Interviewer: How does a helical binder hold a surface made mostly of loops, where oily side chains lie among charges and backbone groups that need polar partners? That is the problem posed by this Knr4/Smi1-like domain-containing protein from Lachnospiraceae.

The target sequence is: MDSLNFKNMIKEFSNKRPLLLSLNTDQKAAEEMITDVEKYYDIKLPKQYKEFVKDYGGGYFGFIVVFSCDHNSMFYIKDNVAKNWIYEKNFIPIIDLETGDFWGFEIKEGICQKTVGLYSHEEDEIQESTMDFFDVLIKYGFKSKI

The starting binder is: MRELRRRFRDLIREIVSRAERNGSVDISSVLSDIRRFYRANSPFMSDRTRALFERMYLILEAHRDRGPPLEDVLYLLDIVLDDL

This is the structural model for those sequences.
């Protein structure tokens, strides 16, 4: 979904279901925090993820966790995602389902793809999807039936 | 097999009944009931159900002193129920 629709849905859920986003979020990312993460993994992060961490910070998001660029958080991506994910699977976990499974971005030539994939720890495989980052946040963070 | 879902639904009905009788939600009572249910039943839950349950508890605990409306509490409980 696009940025305007995402912002509108966040506002609607915050008003109608105030408990869903009531936990403290990570620090909103400055541009240099994002660049530091990109340099560390030698990747380009997607526009939607960068927008999210700039505007919302990351960490707790309803029923999921979004790894963030906040180096003071227990959800800091560099503390939660080893580089071997990129080298061995061409994938960077971004959303922690807290089961051993992750939503994340597939990587082609150092560039994160726009659509998300689902890593299954039981199968040790990434399942492709047609959802983008904002779609997954709404569907799995809020358990919304979009 | 679906006994766990039925037991949780029965707990939700009790929470609703108590809140309607009292005119408000007692979050501390809800937290106590949920914790007791989880302790007794978590070995029989999937990893996903346990994760949802723990997140629901964390959210409700953060509101212990605020008294959210019954509708908001039920929304969270129903998400966990749907996964059981």

Designer: The binder meets it with helices 3 and 4. Every structure and outcome here is a computed prediction, with no assay behind it.

Interviewer: The first step is H63N, in binder helix 3, where histidine rests against target L19. What happens?

Designer: It scores above the start and becomes the parent sequence. Asparagine keeps L19 and adds a hydrogen bond to target S22, the likely benefit. Binder D72 also gains a salt bridge to target R17.

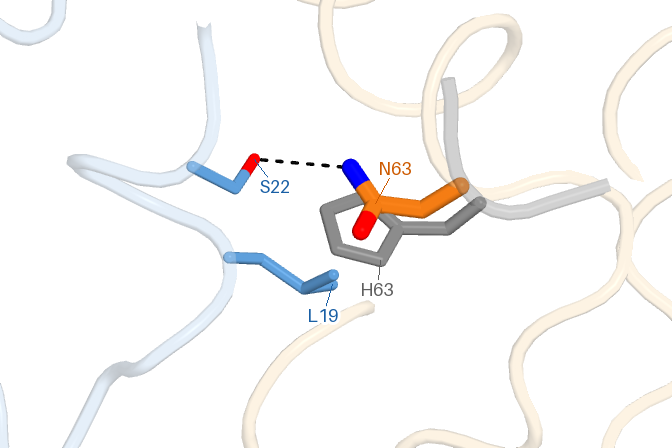
H63N near target L19 and S22, with the old side chain gray, the new one orange and target residues blue. Throughout, dashed lines are the polar contacts of just the one model drawn; the text goes by what most predictions agree on, which may be fewer bonds.

Interviewer: And Y75H, in helix 4? Tyrosine touches target R17 and L20 and hydrogen-bonds to the F142 backbone.

Designer: That is a predicted gain, and it is carried forward. Histidine bonds to the backbone of target K16 instead. Binder I79 now reaches L20 and V80 reaches target F63, so the smaller ring may let the helix settle differently, though the D72 salt bridge is lost.

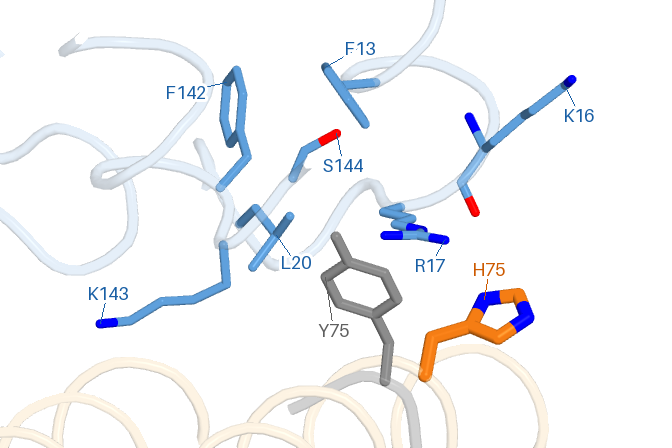
Y75H with target K16, R17, L20 and F142.

Interviewer: What about V80I, enlarging that helix 4 contact with F63?

Designer: It scores below the parent sequence. Isoleucine still meets F63, but binder L76 loses target L19 and binder D83 loses target K143. The extra bulk may shift the helix.

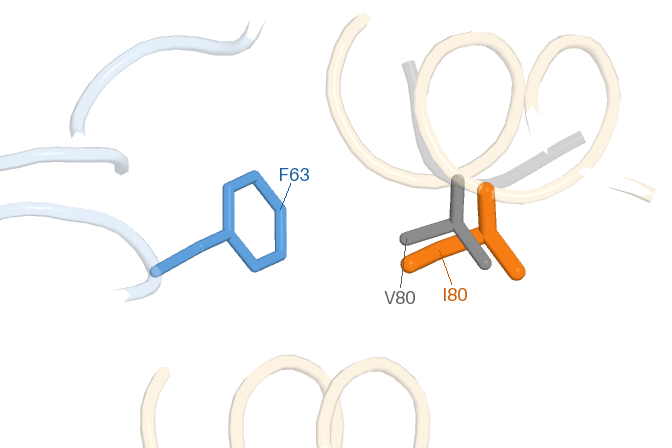
V80I beside target F63.

Interviewer: In helix 3, L58 lies against target L23 and Y60. How does L58A fare?

Designer: It is predicted to destabilize the complex. Alanine only grazes L23 and misses Y60, probably leaving that hydrophobic patch uncovered.

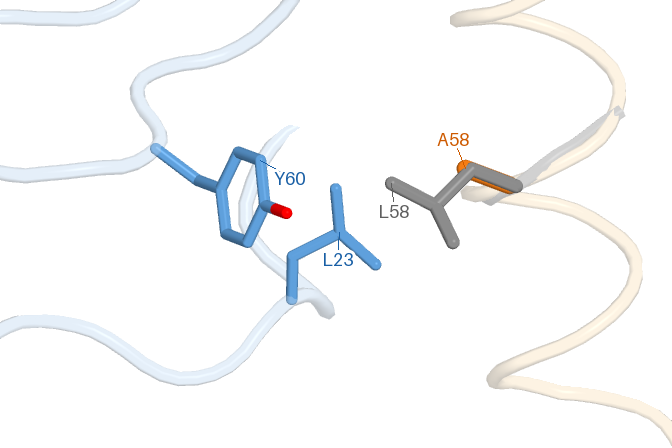
L58A with target L23 and Y60.

Interviewer: L52, also in helix 3, touches target F63. What does L52I do?

Designer: The prediction is about level, so leucine stays. Isoleucine keeps F63 and adds target K143, with no evident net benefit.

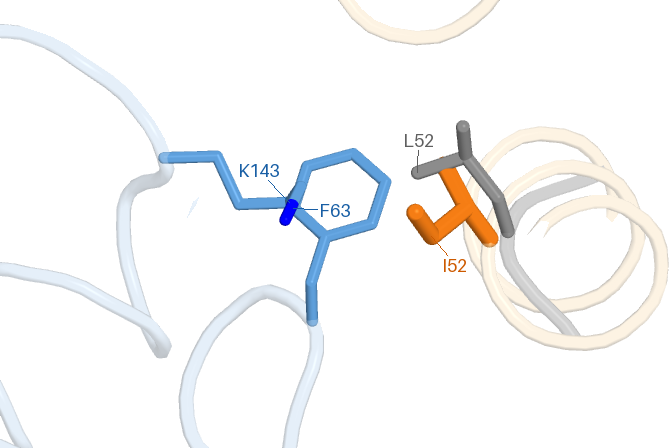
L52I with target F63 and K143.

Interviewer: Its neighbor A51 sits against target E98. What comes of A51Y?

Designer: A large predicted loss. Tyrosine contacts E98 and F63 and hydrogen-bonds to the F63 backbone, so the contacts alone don't explain it. The ring may crowd a spot suited to a methyl group.

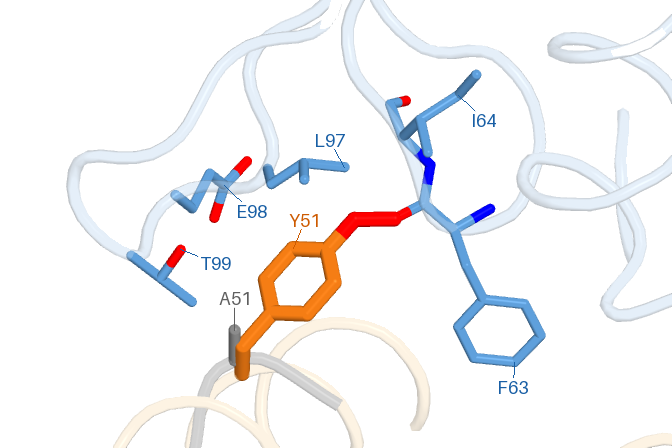
A51Y among target F63, L97, E98 and T99.

Interviewer: Now R55Y, in helix 3. Arginine lies along target Y60 and F63, hydrogen-bonds to the G62 and I64 backbone, and forms a salt bridge with E98.

Designer: This scores far below the parent sequence. Tyrosine touches Y60, F63, I64 and V65 and hydrogen-bonds to E98, but the backbone bonds and salt bridge are gone. A neutral ring apparently cannot replace a positive group that donates hydrogen bonds in several directions.

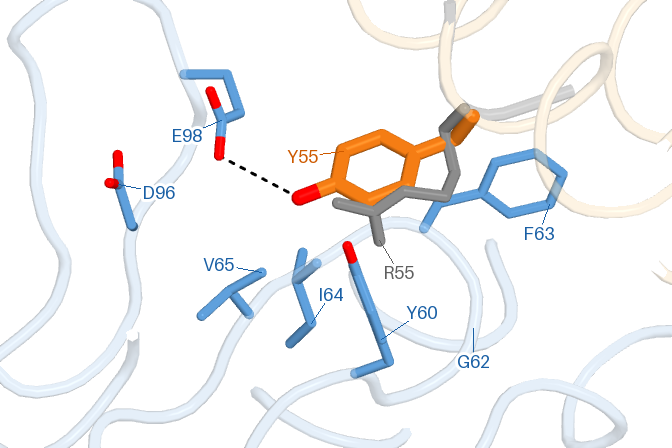
R55Y with target Y60, G62, F63, I64 and E98.

Interviewer: And L76M, where helix 4 meets target L19 and F63?

Designer: The change is predicted to destabilize the complex. Methionine keeps both partners, but binder I79 loses L20 and V80 loses F63. Leucine's branched shape may support the surrounding fit better.

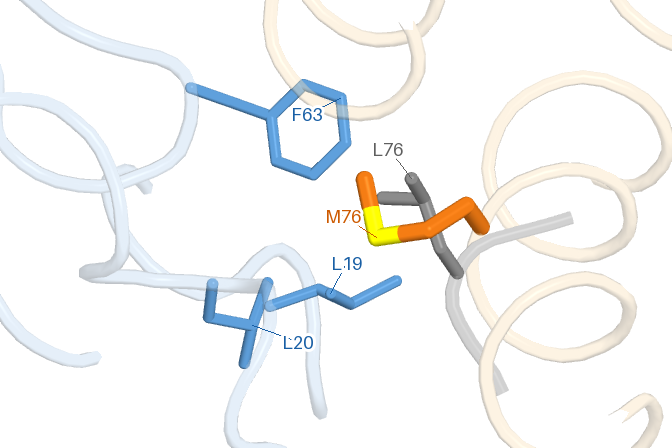
L76M with target L19, L20 and F63.

Interviewer: Back at the leucine touching target F63, what about L52V?

Designer: It scores about even and is not kept. Like isoleucine, valine reaches F63 and K143, suggesting that leucine's length is dispensable.

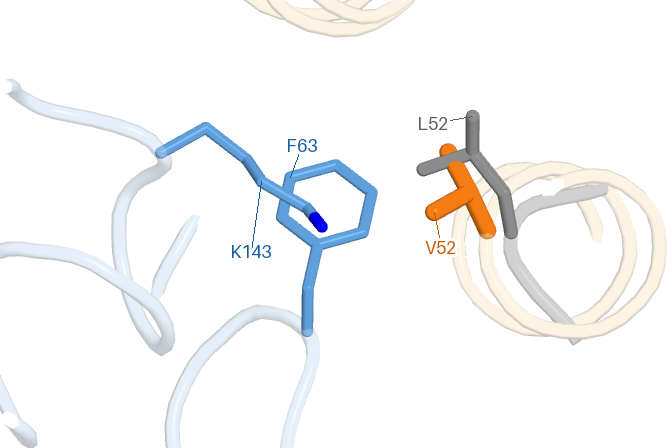
L52V with target F63 and K143.

Interviewer: I59, in helix 3, contacts target L19 and L23. How does I59T turn out?

Designer: The predicted loss is large. The binder has no reliable placement, so new contacts can't be described. Threonine is smaller and more polar, probably a poor partner for those leucines.

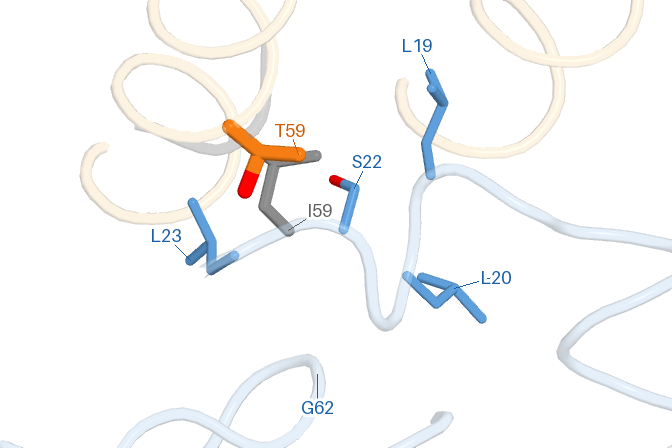
I59T overlaid on the parent sequence's pose, near target L19 and L23.

Interviewer: What does V80W do at the valine touching target F63?

Designer: It scores below the parent sequence. Tryptophan finds no lasting target contact, and D83 again loses K143. As with isoleucine, the position seems ill suited to more bulk.

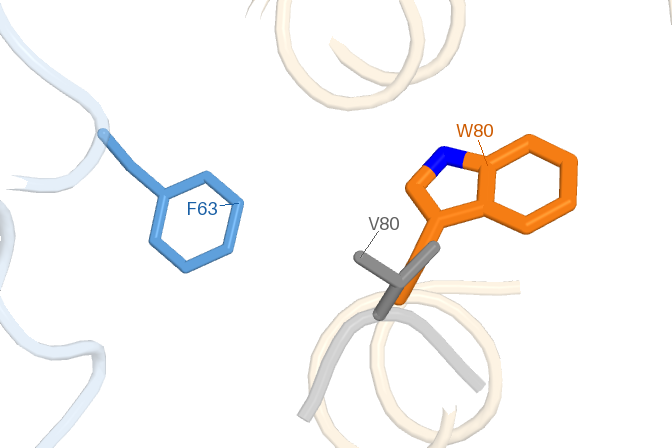
V80W with target F63.

Interviewer: L4, in helix 1, has no consistent contact with the target. What about L4A?

Designer: A predicted loss. Alanine makes no contact either, though several shift elsewhere, with binder D72 leaving target P18 and I79 leaving L20. Leucine may support the binder's own fold, but the contacts don't settle that.

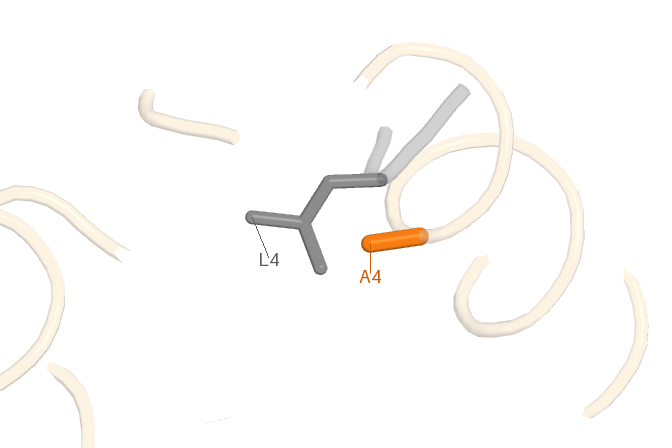
L4A, with no target residue close enough to draw.

Interviewer: And R66V, in helix 3, where arginine just brushes target S22?

Designer: The prediction hardly moves, and arginine stays. Valine has no persistent target contact, so that light touch probably contributes little.

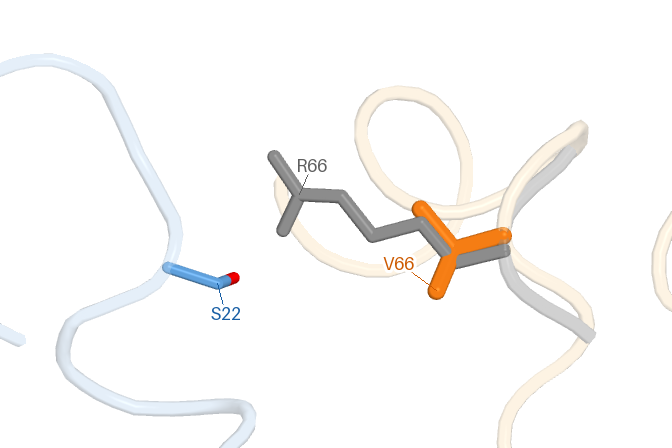
R66V near target S22.

Interviewer: What if the leucine against target L23 and Y60 becomes an amide, L58N?

Designer: That scores below the parent sequence. Asparagine loses Y60 and scarcely reaches L23. Like alanine, it seems to offer too little hydrophobic surface.

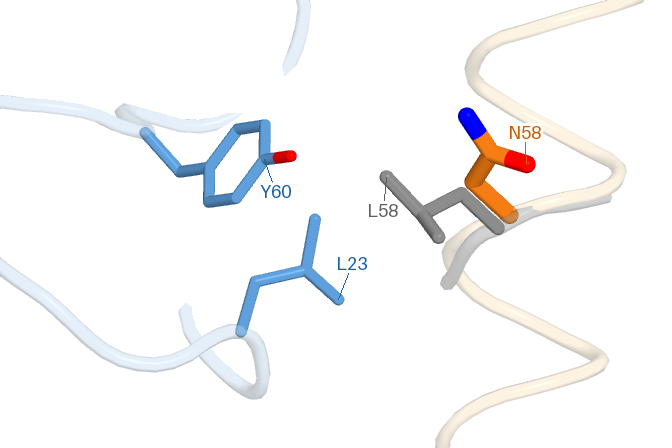
L58N with target L23 and Y60.

Interviewer: And an acid at that same leucine, L58D?

Designer: It is predicted to destabilize the complex greatly. Aspartate contacts L23 but not Y60. Pulling a charge out of water against a nonpolar patch probably adds to the cost of losing leucine.

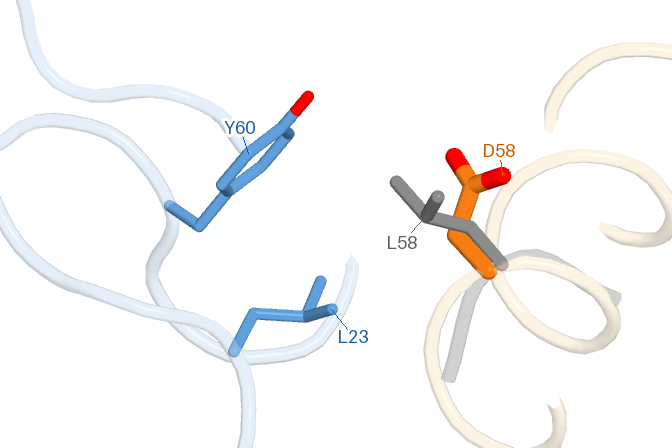
L58D with target L23 and Y60.

Interviewer: How does L52A fare, trimming the leucine beside target F63?

Designer: It scores above the parent sequence and replaces it. Alanine still touches F63, and the contacts show no clear cause. Since isoleucine and valine are neutral, a methyl group may suffice here while letting the helix sit more easily.

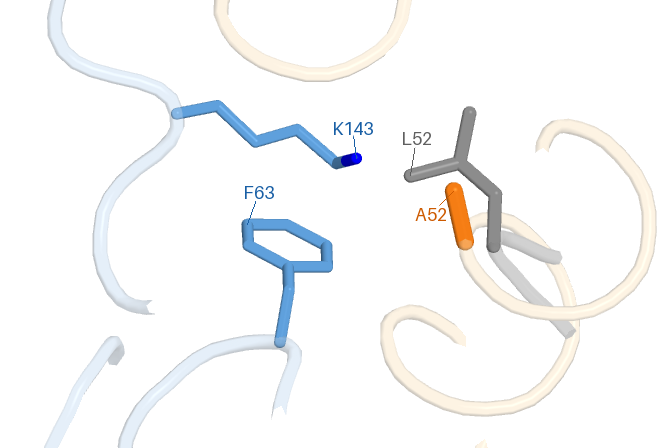
L52A with target F63 and K143.

Interviewer: What about I59H, at the isoleucine against target L19 and L23?

Designer: It scores far below the new parent sequence, and its position on the target is uncertain. Histidine and threonine differ in size but both bring polarity, which suggests this site needs a well-fitted hydrophobic side chain.

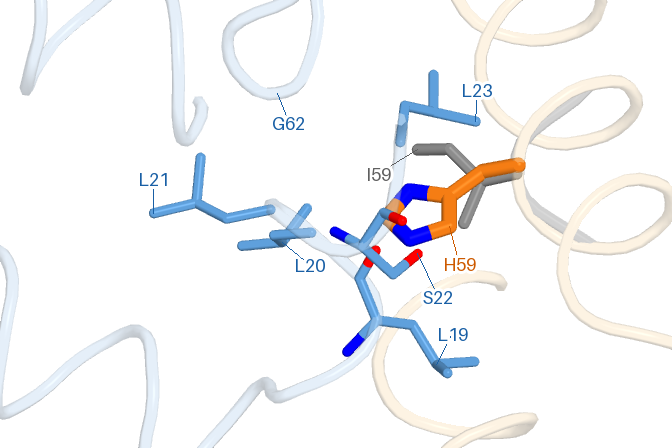
I59H overlaid on the parent sequence's pose, near target L19 and L23.

Interviewer: Which design comes out best overall?

Designer: H63N/Y75H/L52A, which scores far above the start and has a confidently predicted interface.

Its sequence is: MRELRRRFRDLIREIVSRAERNGSVDISSVLSDIRRFYRANSPFMSDRTRAAFERMYLILEANRDRGPPLEDVLHLLDIVLDDL

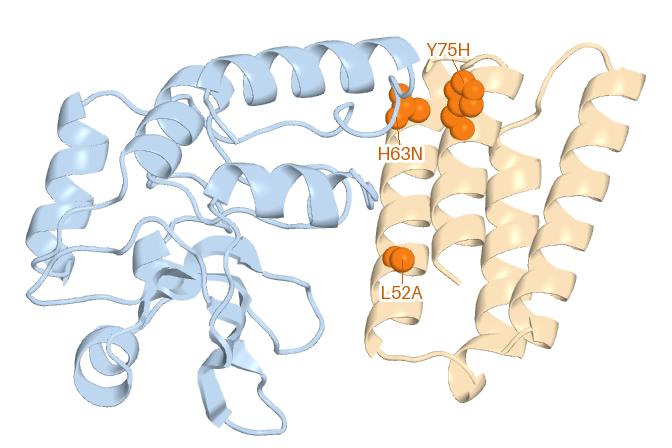
The final complex, with the target pale blue, the binder pale orange and the changed side chains as orange spheres.

Interviewer: So what does this target want from a binder?

Designer: The predictions favor hydrophobic cover for target L19, L23, Y60 and F63, supplied by binder L58, I59, L76 and a compact V80. They favor arginine at binder position 55, bonding to the target's loop backbone and pairing with E98. Nearby, alanine is preferred at binder positions 51 and 52. Polar side chains suit the places with a hydrogen-bond partner: binder N63 at target S22, and binder H75 at the target K16 backbone.

The predictions disfavor polar side chains at binder positions 58 and 59, especially an acid at 58, along with tyrosine at 51 or 55 and extra bulk at 80. They also favor keeping binder L4, although it lies away from the interface.